Designing a minibinder against a CopZ zinc binding domain

A methionine sits between a proline and a cysteine in a loop of our target, a bacterial CopZ zinc binding domain-containing protein. What should a 64-residue minibinder offer this flexible, oily side chain and the surface around it? Every structure and outcome here is a model's prediction rather than an experimental finding.

The target sequence: MNGEADMRNETMFKTCPMCAMNWGTRVDFLHDRTLKLNGYQADFDDLDSGLFLFTHTVDGCCTTMAIRVRDFIDLYSGDKFEQRKTGTEECPGYCLHRDRLEPCGARCECAFVREIIQIILNFPKIPA

The starting binder: MAKLSKKQERIAERAIRRLKKRGYENADPFVDSKGDLHIVNEEIGAMSLKQLKRYMKKYIKEFQ

Here is the predicted structure of the unmutated complex.
Amino acid sequence: MNGEADMRNETMFKTCPMCAMNWGTRVDFLHDRTLKLNGYQADFDDLDSGLFLFTHTVDGCCTTMAIRVRDFIDLYSGDKFEQRKTGTEECPGYCLHRDRLEPCGARCECAFVREIIQIILNFPKIPA
Amino acid sequence: MAKLSKKQERIAERAIRRLKKRGYENADPFVDSKGDLHIVNEEIGAMSLKQLKRYMKKYIKEFQ
Repeated sequence: MNGEADMRNETMFKTCPMCAMNWGTRVDFLHDRTLKLNGYQADFDDLDSGLFLFTHTVDGCCTTMAIRVRDFIDLYSGDKFEQRKTGTEECPGYCLHRDRLEPCGARCECAFVREIIQIILNFPKIPA
Repeated sequence: MAKLSKKQERIAERAIRRLKKRGYENADPFVDSKGDLHIVNEEIGAMSLKQLKRYMKKYIKEFQ
């Protein structure tokens, strides 16, 4: 099992499946001005297995890559909650729509992911 | 929240089966805000049907 994960990390954090561009580390990935976080696919059975969707906005590519929430877990060290709020009045419903990246104030099992989204959206970019 | 039409469900089912044959497990369909069908998988990302056709065609040649 760890061997399969290591295959993804042997030399690269992520490789674009369409153009084969490589990012050696998560920091390199998050610094890259050509990558735009534009989606989040929640996995309500296992929140760490949800997907962040990054579009590679370069000529000749423009594909959208998927990376597990777990690869970004350590970006957030604040409060986590255990109760599912999806479908309740407290829940604004953002996690049900892949293109909704708004912050969420609900004390919800998903809240830590919404915080990570904001950290990623505000991550410093290296000028082109 | 956006629902697949019955036609889109059939198309997605076929695409997901083809991906499984090539070793891409755990693909899921979704419809974007414009109504266009996409297939998402961790290894290939989120692709429209046009993108997926291009990807599959390219990838098959490289494995021949």

That methionine is target M18. At the start, the binder meets it with loop residue M47 and with Y55 and K58 of helix 2. Elsewhere, binder A46 forms a backbone hydrogen bond with target T64, and binder E42 forms a salt bridge with target R68. Each trial makes substitutions in the parent sequence, meaning the best binder so far, and is judged against it.

1. Problem: Binder D28, in strand 1, grazes target Q41, and binder S33, in a loop, grazes target D99. Would D28->F + S33->D be a step backward? Solution: Yes, predicted binding worsens, and the parent sequence stays. The variant has no reliable placement. Repulsion between the new aspartate and target D99 is plausible, but the bulky phenylalanine could also be responsible.

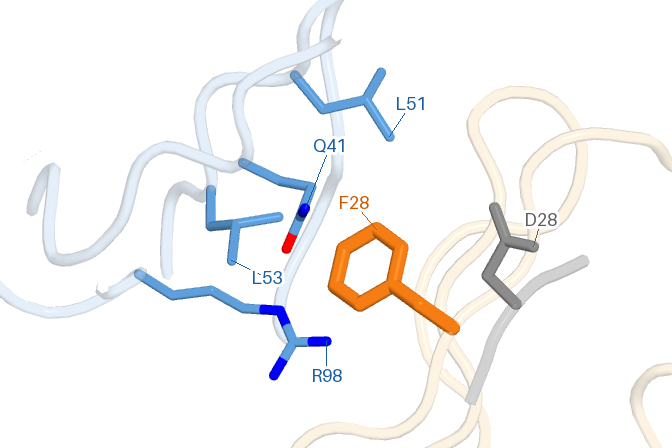
D28->F near target Q41, L51, L53 and R98, with the old side chain gray, the new one orange and target residues blue. Each close-up shows one of several predicted models, with close polar atoms joined by dashes; the discussion ignores those that don't recur across predictions.

2. Problem: Binder P29, in strand 1, makes no lasting contact, while binder Y55 rests against target P17 and M18. What should we expect from P29->A + Y55->E? Solution: Binding is predicted to be impaired, so both are dropped. The docking becomes uncertain. Glutamate probably suits this nonpolar patch poorly, although losing the proline may matter too.

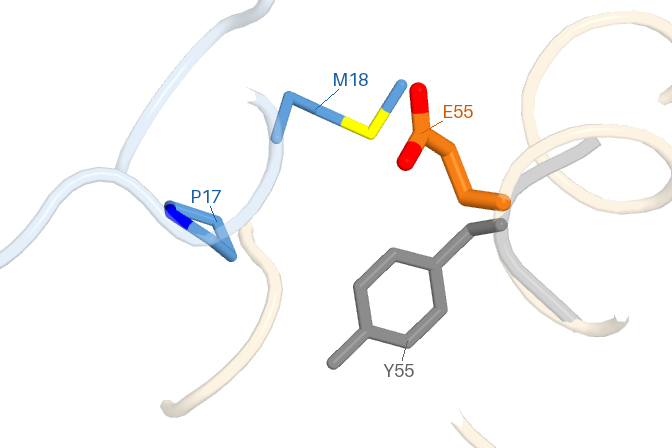
Y55->E beside target P17 and M18, with the variant laid onto the earlier design's pose.

3. Problem: Y55->F removes only the hydroxyl from that ring beside target P17 and M18. Before we order it, does it hurt binding? Solution: No, it is predicted to help, and we keep it. The ring now only brushes those residues, while binder Q51 gains a hydrogen bond to the backbone of target C62. Shedding the hydroxyl may let helix 2 settle more favorably.

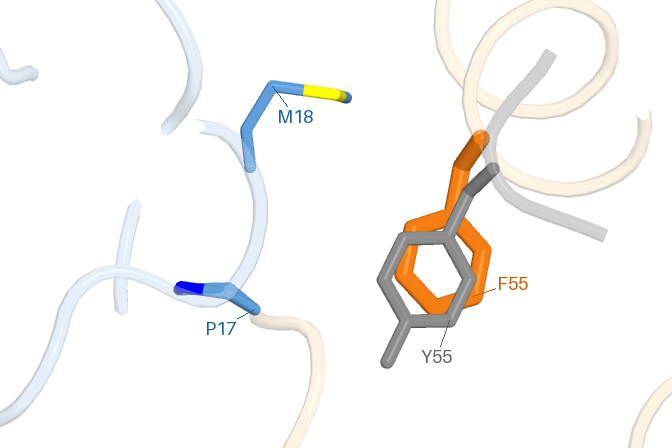
Y55->F beside target P17 and M18.

4. Problem: Binder R22, in helix 1, has no steady partner, and binder S33 now hydrogen-bonds to target D99. Is R22->H + S33->K worse than the parent sequence? Solution: No, it is computed to be better, and both carry forward. Binder K33 forms a salt bridge with target D99, while binder H22 stays unengaged. Charge pairing is a plausible explanation, though neither substitution is tested alone.

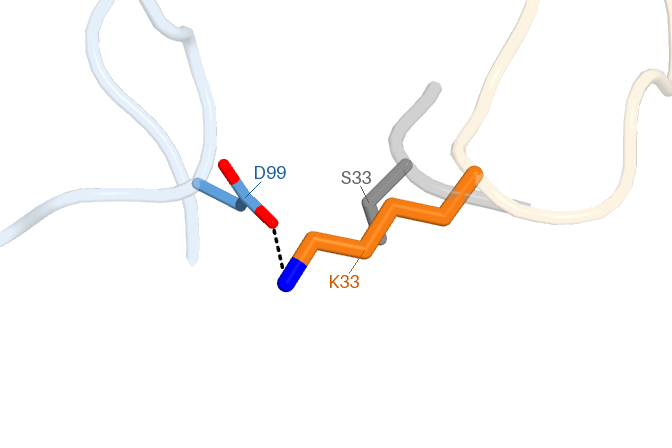
S33->K beside target D99.

5. Problem: Binder F55 now leans on target P17. Does F55->D damage the interface? Solution: Yes, predicted binding suffers greatly, and phenylalanine stays. No dependable bound arrangement emerges. A short, charged side chain probably cannot cover the proline ring, and it is costly to strip of water.

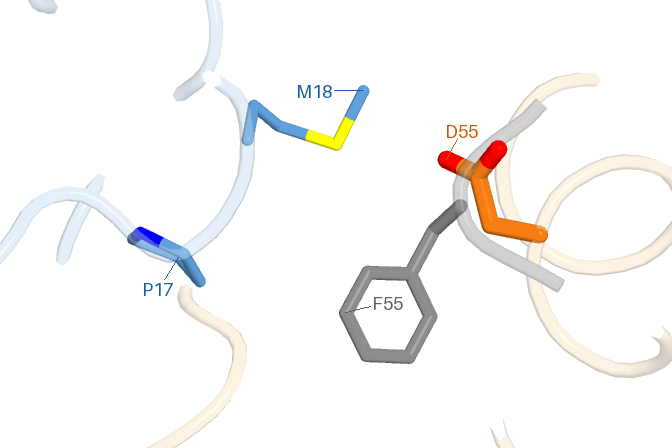
F55->D beside target P17 and M18.

6. Problem: Binder G45, in a loop, skims target T64, M65 and A66, while binder Q51, in helix 2, bonds to the backbone of target C62. Does G45->V + Q51->F undermine the parent sequence? Solution: Yes, severely in the prediction, so neither is kept. The model cannot place the variant with confidence. Valine may crowd the target strand, and phenylalanine cannot replace glutamine's side-chain hydrogen bonding.

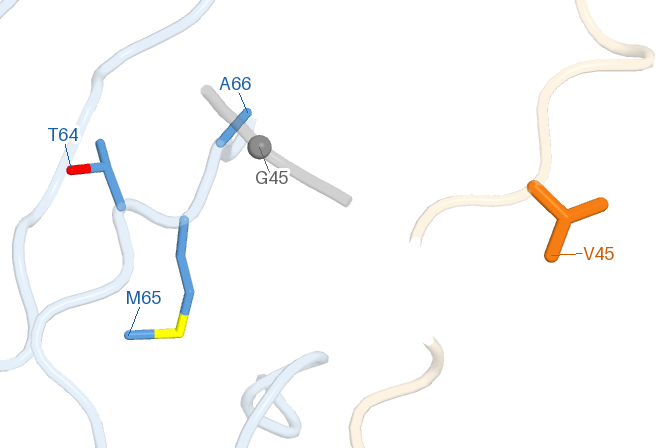
G45->V near target T64, M65 and A66, with the variant laid onto the earlier design's pose.

7. Problem: Binder F55 touches target P17, and binder K58 hydrogen-bonds to the backbone of target M18. Would F55->V + K58->F be a step backward? Solution: Yes, modelled binding worsens sharply, and the pair is discarded. Its contacts cannot be trusted. A ring one helical turn away apparently does not make up for the original, though the two effects cannot be separated.

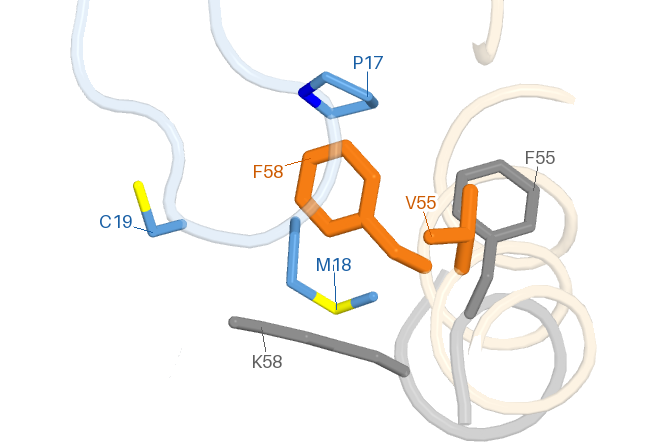
F55->V + K58->F near target P17, M18 and C19.

8. Problem: In a binder loop, E42 touches target L51 and pairs with target R68, while A46 lies against target T64. What is the expected outcome of E42->D + A46->V? Solution: Predicted binding is impaired, and the parent sequence stands. Binder D42 keeps the salt bridge, loses target L51 and gains a backbone hydrogen bond to target K14. Binder V46 retains its hold on target T64 and adds target L53. These contacts do not readily explain the decline.

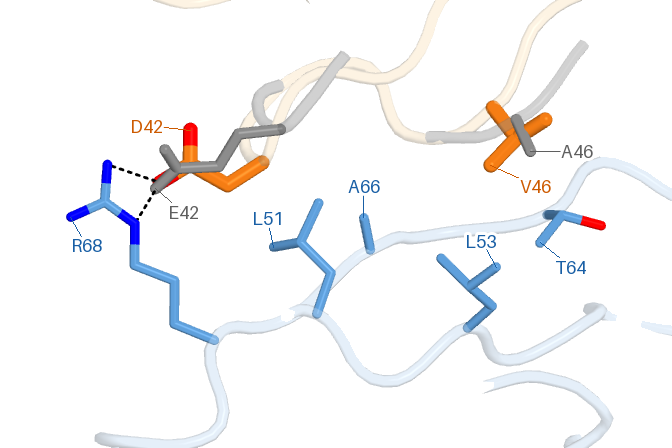
E42->D + A46->V near target L51, L53, T64 and R68.

9. Problem: Binder A46 both presses on target T64 and bonds to it backbone to backbone. Before ordering A46->N, should we expect it to hurt? Solution: Yes, computed binding suffers badly, so it is dropped. No convincing complex appears. Asparagine could in principle make the same backbone bond, which suggests that its polar side chain is the poor fit.

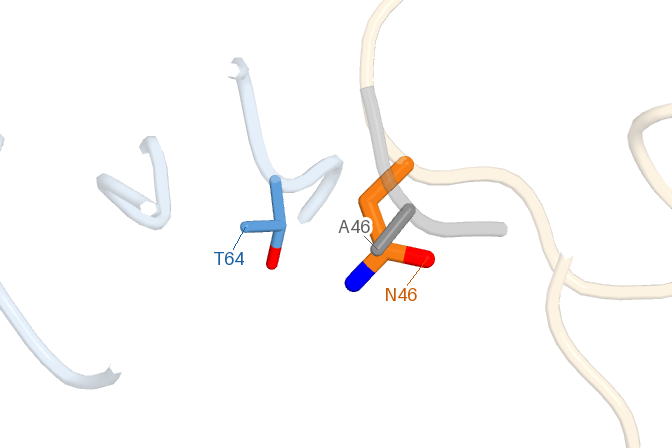
A46->N beside target T64.

10. Problem: Binder F30, in strand 1, lies against target R98, and binder R54, in helix 2, against target M18. Is F30->W + R54->G worse at binding? Solution: Yes, it is predicted to be far worse, and neither survives. Its position on the target is unresolved. Tryptophan may be too large, while glycine removes a packing side chain and may loosen the helix.

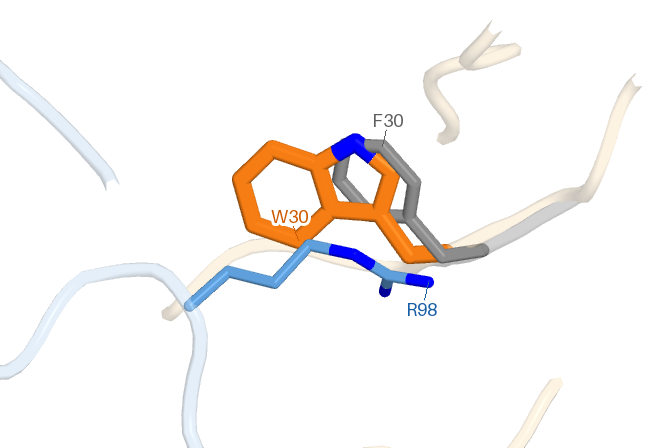
F30->W beside target R98.

11. Problem: Return to binder F55, resting on target P17. Can you tell whether F55->L damages the interface? Solution: Yes, predicted binding falls steeply, and phenylalanine remains. Leucine contacts target M18 instead, and binder K58 loses its hydrogen bond to that residue's backbone. Being hydrophobic seems insufficient here: the flat aromatic shape probably matters.

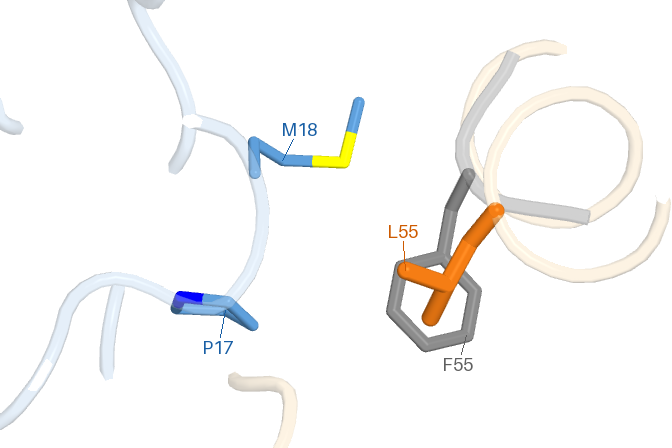
F55->L beside target P17 and M18.

12. Problem: Binder R54 nestles against target M18. Does R54->V undermine what the parent sequence does well? Solution: No, it is predicted to keep pace, though without a gain it is not adopted. Valine still touches target M18, suggesting that this contact needs hydrocarbon surface more than positive charge.

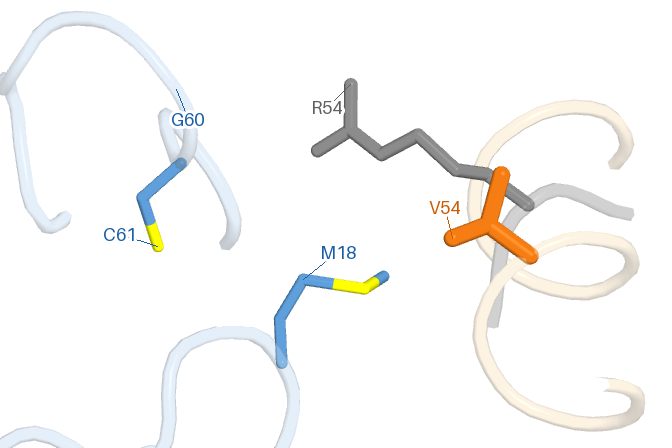
R54->V near target M18, G60 and C61.

13. Problem: Binder V40, in strand 2, lightly meets target Q41, L51 and L53. Binder Y59, in helix 2, touches target M18 and hydrogen-bonds to its backbone. Would V40->F + Y59->Q be a step backward? Solution: Yes, a large one in predicted binding, and we leave both behind. The model finds no secure docking. Phenylalanine may overfill the space, or glutamine may cover the methionine poorly.

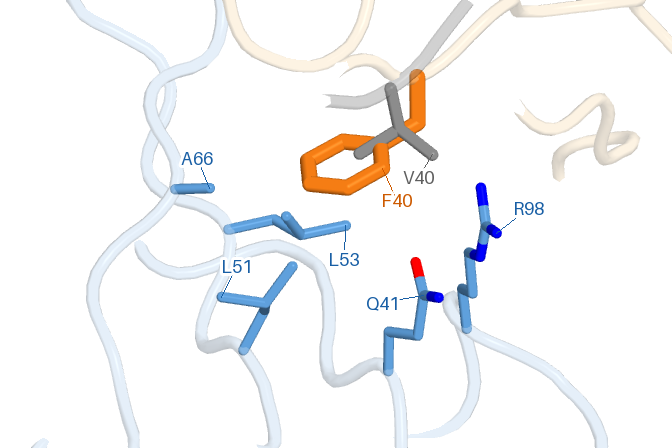
V40->F near target Q41, L51, L53, A66 and R98.

14. Problem: Binder A46 still holds target T64, while its loop neighbor S48 has no persistent contact. What do you expect from A46->M + S48->N? Solution: Predicted binding improves, and both join the parent sequence. Binder M46 preserves the packing and backbone bond at target T64 and reaches target L53. Binder N48 finds no steady partner, while binder R54 gains a hydrogen bond to the backbone of target G60. Flexible, nonpolar methionine may fit where branched valine or polar asparagine struggles, but its contribution is not isolated.

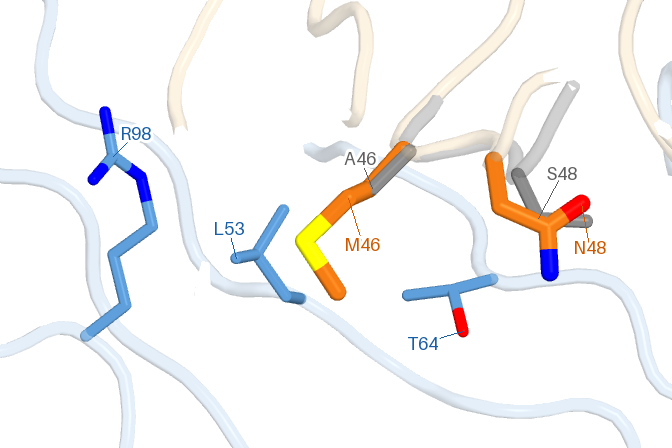
A46->M + S48->N near target L53, T64 and R98.

15. Problem: Binder F30 rests on target R98, and binder G45 just reaches target T64, M65 and A66. Before F30->Q + G45->F goes on the order sheet, does it hurt? Solution: Yes, modelled binding suffers heavily, so the pair is set aside. Its placement is unreliable. Both trials that enlarge glycine 45 fare badly, hinting at tight space, but each includes another substitution.

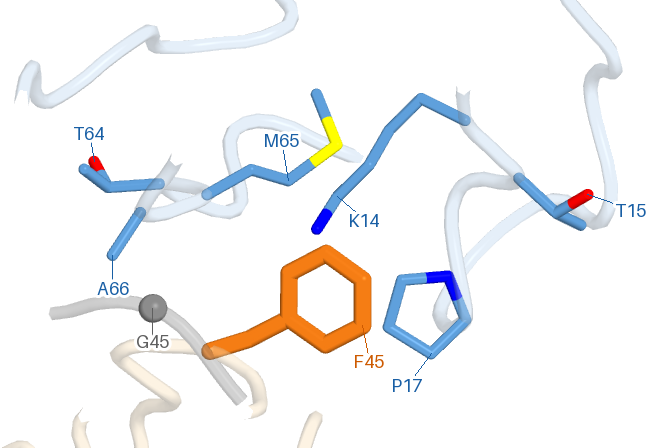
G45->F near target K14, P17, T64, M65 and A66.

16. Problem: Binder K58 and Y59 hydrogen-bond to the backbone of target M18, and the tyrosine also presses against that residue. Is K58->N + Y59->V worse than the parent sequence? Solution: No, predicted binding is about equivalent, and the parent sequence is retained. The hydrogen bonds vanish and binder N58 disengages, but binder V59 still touches the methionine. Those bonds may add little because water offers similar partners.

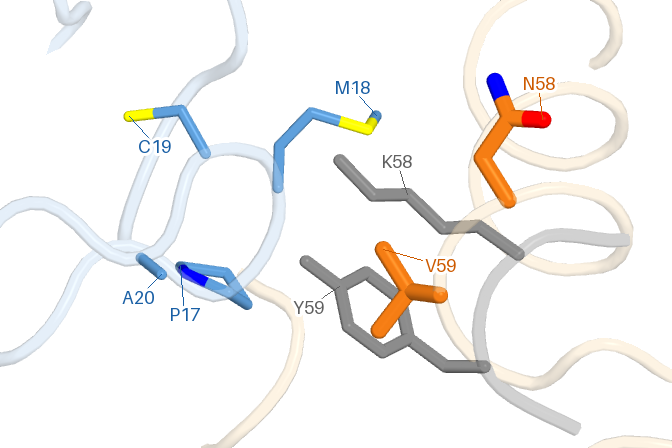
K58->N + Y59->V near target P17, M18, C19 and A20.

17. Problem: Binder loop residues A27 and I60 make no sustained contact with the target. Does A27->L + I60->F undermine the parent sequence? Solution: No, it is predicted to build on it, and both are kept. Neither new residue steadily engages the target, so contacts do not explain the gain. Better packing within the binder is one possibility.

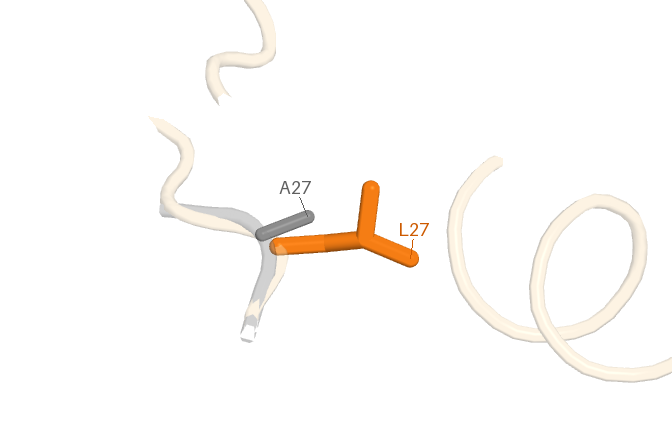
A27->L, with no target residue close enough to be drawn.

The best design overall comes from trial 17 and carries R22->H + A27->L + S33->K + A46->M + S48->N + Y55->F + I60->F. It is predicted to bind far better than the start, with a confidently modelled interface.

Its sequence: MAKLSKKQERIAERAIRRLKKHGYENLDPFVDKKGDLHIVNEEIGMMNLKQLKRFMKKYFKEFQ

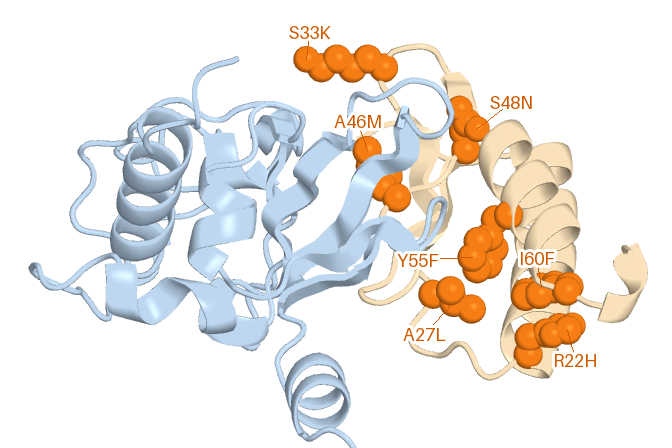
The whole final complex, with the target pale blue, the binder pale orange and side chains that differ from the start as orange spheres.

So what does this target want? At target P17 and M18, the predictions favor an aromatic ring at binder position 55, with phenylalanine ahead of tyrosine. Binder residues 47, 54 and 59 supply surrounding packing, and valine appears tolerable at 54 or 59. Binder Q51 hydrogen-bonds to the backbone of target C62, while the hydrogen bonds from binder 58 and 59 seem dispensable.

Along target T64, the favored design pairs backbones through binder position 46, whose methionine, introduced together with N48, reaches target L53. It also sets binder F30 against target R98 and matches charges, binder E42 with target R68 and binder K33 with target D99.

The predictions argue most directly against aspartate or leucine at binder 55 and asparagine at 46. More tentatively, since the evidence comes from paired substitutions, they discourage bulk at binder 40 and 45, negative charge at 33, and replacing F30 or Q51.